Engineer: The target is the protein component of ribonuclease P from an Elusimicrobiota bacterium. Its site combines strands, helices and loops, and the binder is a 94-residue minibinder.

Target sequence: MDNSNVVKNLSFGKFTFRKYERINKKKEIDAVITNGKKFFEHGLLVYILKTNRNYSRIAILVSSKVEKSAVIRNKFKRRIREIFRLNKHKIKFPVDIVVIATKLSVKQKYDFLEKSFIKILDKNRLLNQ

Starting design: SPDSGRSLITRLAIASAMLEQAIEAALAGEKTLEEKAAAQVKENFGDLTKEEMELVLQAAEELLANSGDFSDDQVEALKKIIKIIKKTIEKMSQ

The two are predicted to dock like this:
Amino acid sequence: MDNSNVVKNLSFGKFTFRKYERINKKKEIDAVITNGKKFFEHGLLVYILKTNRNYSRIAILVSSKVEKSAVIRNKFKRRIREIFRLNKHKIKFPVDIVVIATKLSVKQKYDFLEKSFIKILDKNRLLNQ
Amino acid sequence: SPDSGRSLITRLAIASAMLEQAIEAALAGEKTLEEKAAAQVKENFGDLTKEEMELVLQAAEELLANSGDFSDDQVEALKKIIKIIKKTIEKMSQ
């Protein structure tokens, strides 16, 4: 393996977002809500559960009661996924995360959502020092 | 619908998120807490069916039961919101 391939592999793993990093089973989402720690910041309700996996996972829920437009709901989901993708390497140990939007957060800009997400991780003592 | 097929646990968590936002909004500004709580119930829950409102009430009562981390003002706001939700459900039952 030459030096360029090694650098690509290290950068690739640190900031990737694979399908297996999504929580899509109802029972698994329920387990995070039931057993996880709950945090609310700036209109994001977040449940976080420590796991024994080698990677963290995320589910993002936006009710039609919060936002009727599928375009806007999907934009929020993409922003939260991007925030997770870029910051998951900062997390001390693997967690399952469920993020729930509200009317306050669903239309918010990336920087607002990122600060809120990082503050929740910090409050849960999950950030590397 | 994106809400279709979600578990009761997930639907209660979604309602809890809406209630926490409503509590924060009710504590903001210079109007009375009663006026702001009523406005928040209308804004967040005004289009709900009776069954959906009953689920919101369940989520609100669970939130109150687990409110150890809430300030006194947040607890007061939640209690006002619960009272308004109960009155709304009673009117829907007539």
């Amino acid at each position: 393996m030459d030096n360029s391939n090694v650098v690509k592999n290290l950068s690739f793993g640190k900031f990737t977002f694979r399908k297996y990093e999504r929580i899509n089973k109802k029972k698994e989402i329920d387990a995070v809500i039931t057993n996880g720690k709950k945090f609310f910041e700036h209109g994001l309700l977040v449940y976080i559960l420590k796991t024994n996996r080698n990677y963290s996972r995320i589910a993002i829920l936006v009710s039609s009661k919060v936002e009727k437009s599928a375009v806007i709901r999907n934009k929020f989901k993409r922003r939260i996924r991007e925030i997770f993708r870029l910051n998951k390497h900062k997390i001390k140990f693997p967690v399952d995360i469920v993020v729930i939007a509200t009317k306050l957060s669903v239309k918010q800009k990336y920087d607002f959502l990122e600060k809120s997400f990082i503050k929740i991780l910090d409050k849960n003592r999950l950030l590397n020092q | 619908s994106p809400d279709s097929g979600r578990s009761l646990i997930t639907r209660l968590a979604i309602a809890s998120a809406m209630l926490e936002q409503a509590i924060e909004a009710a504590l903001a500004g210079e109007k009375t807490l009663e006026e702001k709580a009523a406005a928040q119930v209308k804004e967040n829950f005004g289009d709900l069916t009776k069954e959906e409102m009953e689920l919101v009430l369940q989520a609100a009562e669970e939130l109150l039961a687990n409110s150890g981390d809430f300030s006194d003002d947040q607890v007061e706001a939640l209690k006002k919101i619960i009272k308004i939700i109960k009155k709304t459900i009673e009117k829907m039952s007539q």

Analyst: Every structure here is computed, and every gain, loss or lack of change is an estimate rather than a measurement. The binder's first helix lies across the target's I33, F40, L45, Y47 and I100. Its N-terminal loop hydrogen-bonds to the target's K26, D30, S63 and S64.

Engineer: The first candidate has P to W at position 2, D to H at 3, I to H at 9 and A to N at 17. What happens?

Analyst: It is a far poorer predicted binder, with no reliable placement. Binder D3 originally hydrogen-bonds to target S63 and S64, and binder A17 meets target L45 and I100. Losing those bonds or burying a polar asparagine could hurt, but the edits cannot be separated.

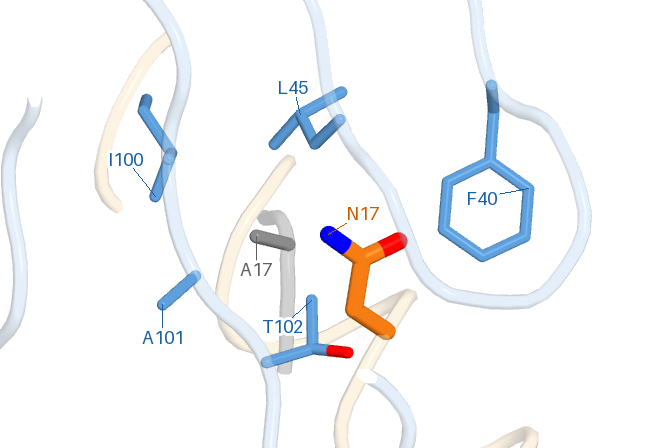
A to N at position 17 near target L45 and I100, with the old side chain gray, the new orange and target residues blue. Only one of the repeated predictions is pictured each time, with dashes for its possible hydrogen bonds; the text counts only contacts that most of the models share.

Engineer: What about I to T at position 9, I to L at 14 and Q to H at 21?

Analyst: The modelled interface improves, and all three carry forward. T9 keeps isoleucine's contacts with target D30 and I33, while L14 rests more fully against target S63 and I100. H21 retains target T102 but loses L104 and a hydrogen bond to K103's backbone. No single edit can be credited.

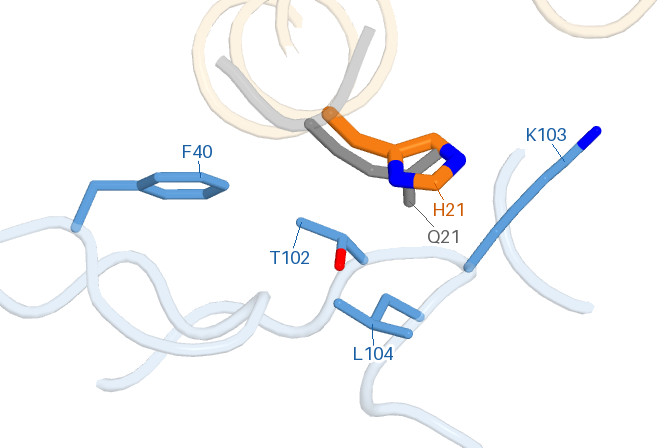
Q to H at position 21, beside target T102, K103 and L104.

Engineer: And L to I at position 14, E to Y at 43 and E to R at 52?

Analyst: These are computed to be unfavorable and are dropped. I14 loses target I100, although Y43 adds contact with target K103. R52 replaces a salt bridge to target K65 with neighboring positive charges, a plausible cost.

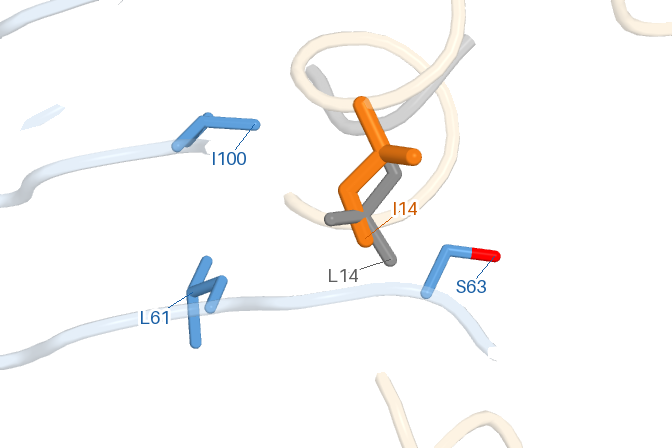
L to I at position 14, near target L61, S63 and I100.

Engineer: What does L to I at position 14 do alone?

Analyst: It is predicted to be neutral, so leucine stays. Isoleucine only grazes target S63 and I100, suggesting that close packing here is dispensable and that the previous loss involves position 43 or 52.

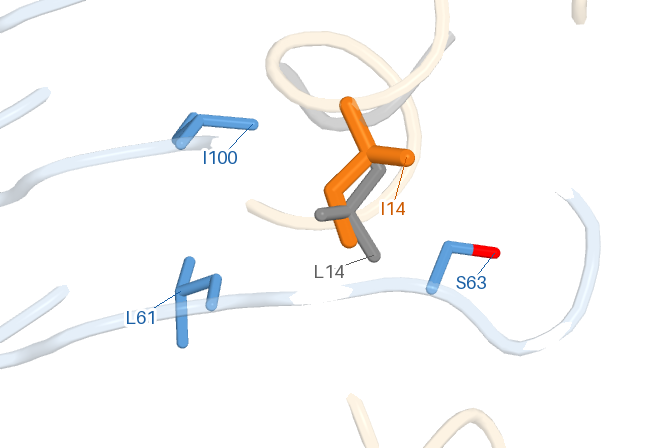
Target L61, S63 and I100 around L to I at position 14.

Engineer: Take G to Q at position 5, R to I at 6, A to W at 17 and E to Y at 20.

Analyst: The modelled interface deteriorates sharply. W17 reaches target K38, F40, L45 and Y47, but the binder shifts, losing hydrogen bonds to target S63 and D30. Y20 keeps neither of glutamate's contacts, with target K38 and F40. The bulky tryptophan may displace the helix.

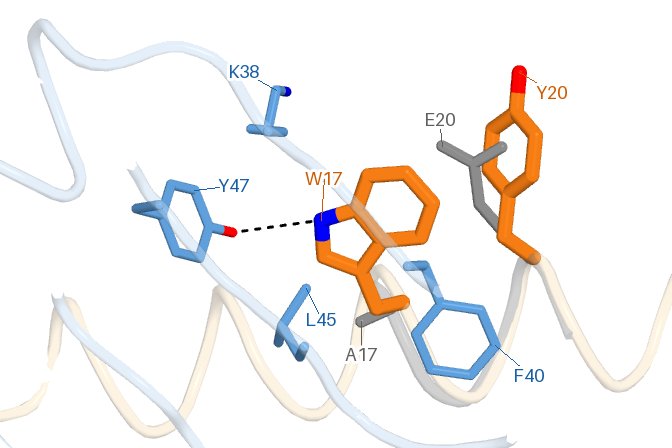
A to W at position 17 and E to Y at 20 near target K38, F40, L45 and Y47, with the old binder overlaid on the new pose.

Engineer: How about A to F at position 13 and M to T at 18?

Analyst: The pair is predicted to be strongly deleterious, leaving no trustworthy arrangement. Binder A13 sits against target I33 and Y47, where phenylalanine may not fit. Threonine may also fall short of methionine's partners, target K65 and V66.

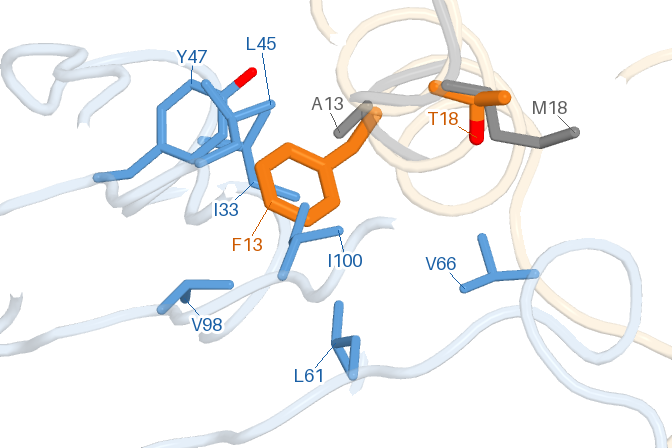
A to F at position 13 and M to T at 18, overlaid on the earlier pose near target I33, Y47 and V66.

Engineer: Consider D to L at position 3, H to A at 21, E to A at 43 and N to M at 44.

Analyst: This candidate is a much poorer predicted binder, and its placement is uncertain. Leucine cannot reproduce D3's side-chain hydrogen bond to target S63, and alanine may not reach target T102 as H21 does. Either could contribute.

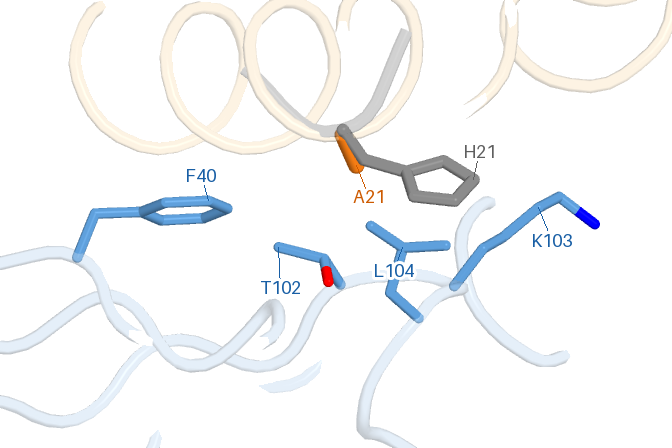
H to A at position 21, near target T102, K103 and L104.

Engineer: And E to L at position 20?

Analyst: That edit is predicted to stabilize the complex and joins the best design so far. L20 gives up a salt bridge to target K38, keeps F40 and adds L45. Covering this hydrophobic patch apparently outweighs the charge pair.

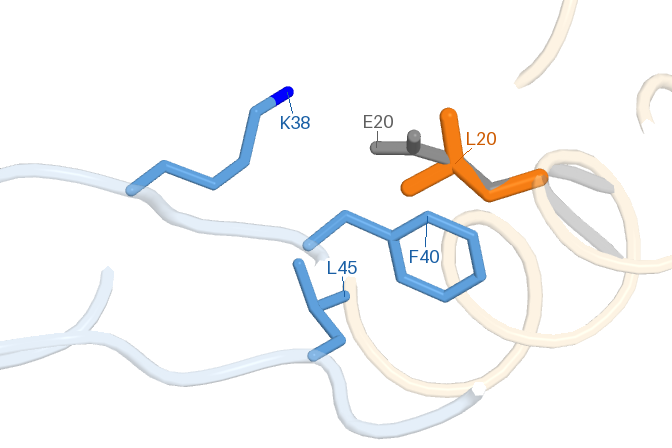
E to L at position 20, beside target K38, F40 and L45.

Engineer: What follows from D to H at position 3, S to M at 7, A to L at 13 and L to R at 48?

Analyst: They are computed to be highly unfavorable, with no dependable binding mode. Hydrogen bonds from binder D3 and S7 to target S63 and D30 are at risk. L13 may crowd target I33, and R48 may repel target K65.

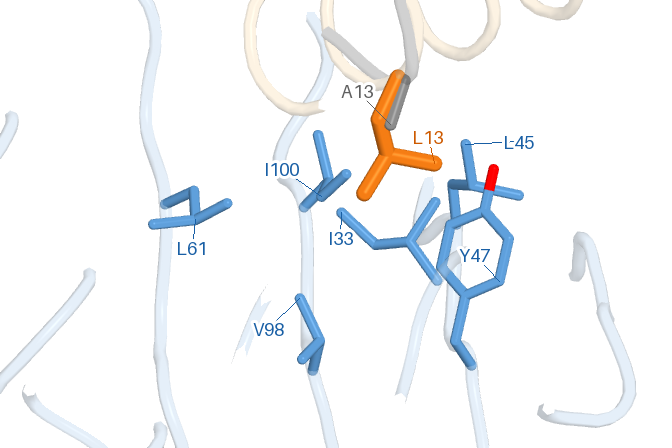
A to L at position 13, overlaid on the earlier pose near target I33 and Y47.

Engineer: Take S to D at position 1, G to D at 5, E to K at 51 and E to M at 62.

Analyst: This is a better predicted binder, and all four are kept. Previously unengaged, position 1 now hydrogen-bonds to target S64 and forms a salt bridge with target K65. D5 keeps its backbone hydrogen bond to target K26 and adds a salt bridge there. Positions 51 and 62 make no lasting contact, so charge pairing is the likely, though unisolated, explanation.

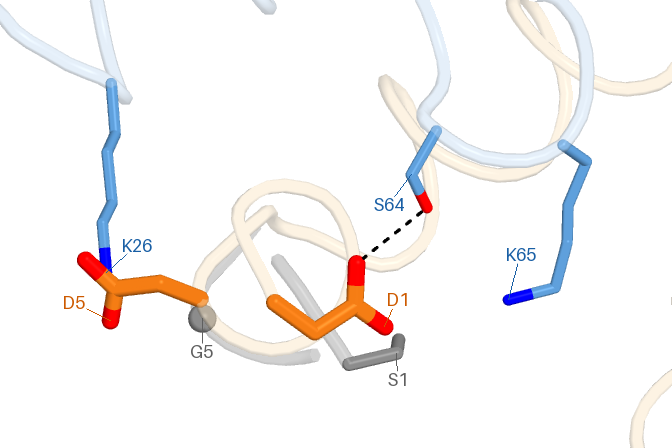
G to D at position 5 and S to D at 1, with target K26, S64 and K65.

Engineer: What about L to I at position 14, A to I at 17 and L to F at 20?

Analyst: They are predicted to destabilize the complex severely, and the binder cannot be placed reliably. A17 and L20 both touch target L45, so enlarging them together may overfill that space.

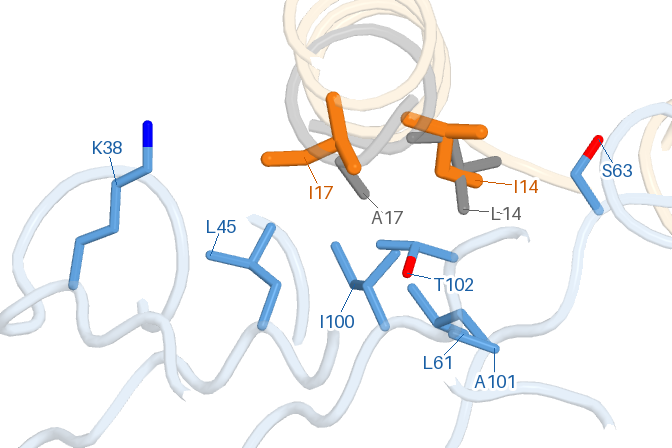
A to I at position 17 and L to I at 14, near target L45, S63 and I100.

Engineer: And L to I at position 14 alone, on the best design so far?

Analyst: The modelled interface is about as good as before, and leucine remains. Contact with target S63 and I100 fades, while binder R6 no longer sits near the like-charged target K77. These effects may cancel.

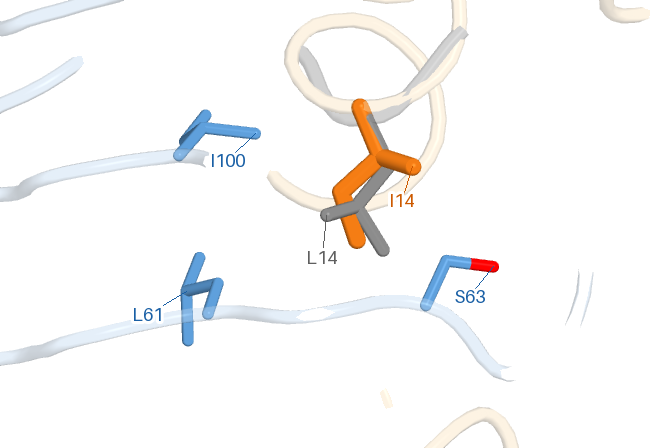
L to I at position 14, facing target L61, S63 and I100.

Engineer: How do L to A at position 20 and E to K at 43 fare?

Analyst: They are predicted to be strongly deleterious. A20 still touches target F40 but loses L45, and binder L14 loses target I100. K43 preserves the backbone hydrogen bond to target K103. Reduced hydrophobic coverage probably matters, though the charge reversal may too.

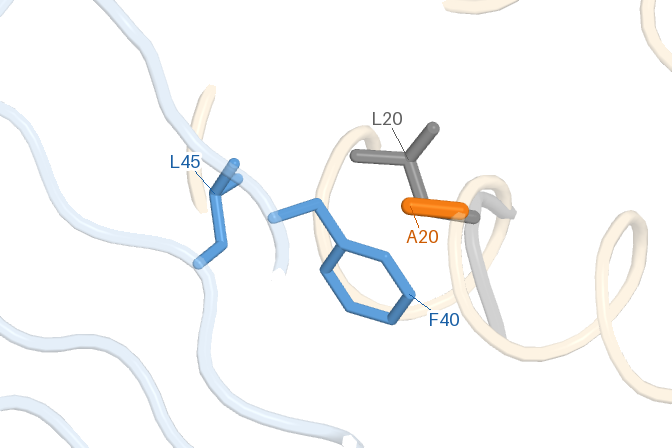
L to A at position 20, beside target F40 and L45.

Engineer: Consider M to Q at position 18 and L to E at 20.

Analyst: The modelled interface deteriorates. Q18 keeps target V66 but loses K65, and E20 regains the salt bridge to target K38 at the expense of L45. This fits the earlier preference for leucine, although glutamine may share the cost.

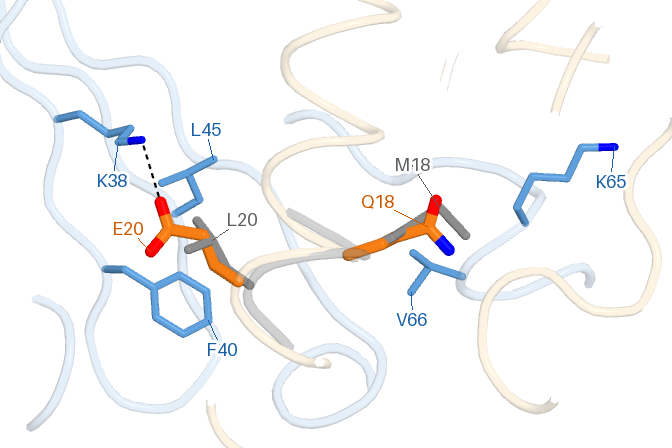
M to Q at position 18 and L to E at 20, with target K38, F40, L45, K65 and V66.

Engineer: What about L to I at position 14 with K to D at 36?

Analyst: The pair is predicted to be beneficial, and both carry forward. I14 again loosens from target S63 and I100, binder R6 leaves target K77, and binder D1 loses its hydrogen bond to target S64. Neither residue at position 36 engages the target, so contacts do not explain the gain. Since isoleucine alone is neutral, D36 might help through longer-range attraction to this lysine-rich target.

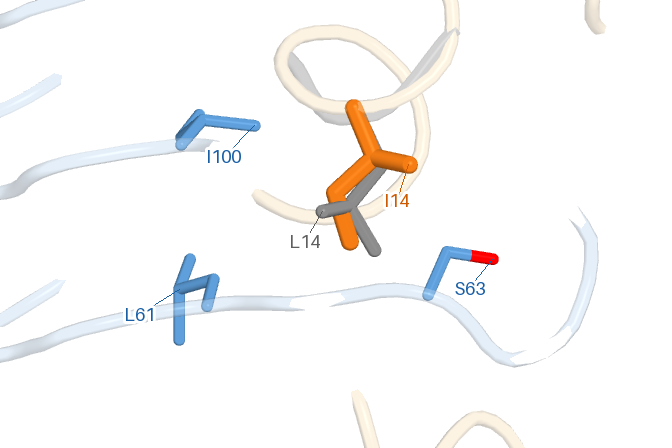
L to I at position 14, alongside target L61, S63 and I100.

Engineer: Take T to V at position 9, A to V at 17, E to D at 43 and E to P at 52.

Analyst: This candidate is a far poorer predicted binder, without a credible placement. Valine may crowd A17's spot against target L45 and I100. Proline removes the acid paired with target K65 and may distort the binder's third helix.

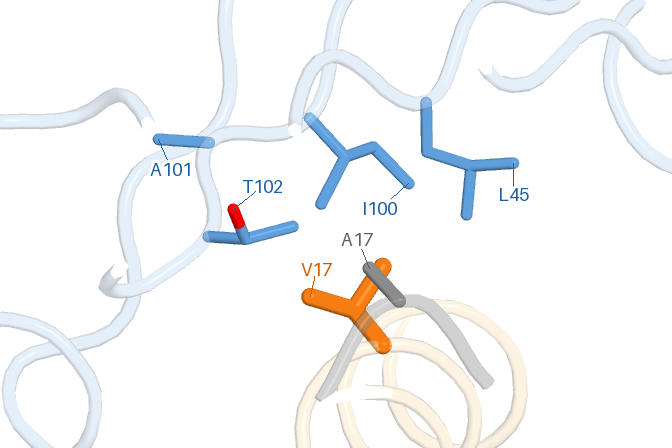
A to V at position 17, near target L45 and I100.

Engineer: And A to L at position 13 with E to M at 43?

Analyst: They are computed to be very unfavorable, leaving the binding geometry unresolved. Binder E43 only brushes target K103, whereas A13 nestles against target I33 and Y47, so crowding by leucine seems the likelier cause.

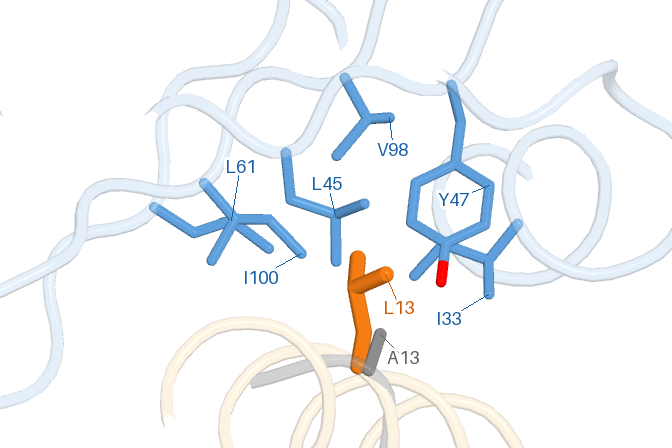
A to L at position 13, superimposed on the earlier pose beside target I33 and Y47.

Engineer: Which design is best overall?

Analyst: The one carrying D1, D5, T9, L20, H21, D36, K51 and M62, with position 14 back to isoleucine. It is a far better predicted binder than the start, with a confidently modelled interface.

Final design: DPDSDRSLTTRLAIASAMLLHAIEAALAGEKTLEEDAAAQVKENFGDLTKKEMELVLQAAEMLLANSGDFSDDQVEALKKIIKIIKKTIEKMSQ

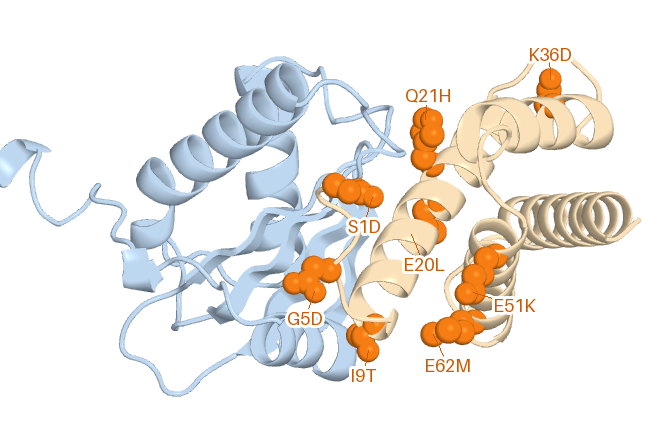
The final complex, with the target pale blue, the binder pale orange and side chains that differ from the start as orange spheres.

Engineer: What does this target want from a binder?

Analyst: The predictions favor a helix with alanines at positions 13 and 17, close against target I33, Y47, L45 and I100. Every candidate enlarging either fares far worse, though always alongside other edits. The clearest single preference is leucine at 20, covering target F40 and L45. Position 14 accepts leucine or isoleucine, while M18 reaches target K65 and V66, and H21 meets target T102 through L104.

Around that core, they favor hydrogen bonds from binder D3 to target S63 and S64, and from binder S7 and T10 to target D30, plus acids at 5 and 52 facing target K26 and K65. They argue against bulk at 13 and 17, alanine or glutamate at 20, and positive charge beside target K65.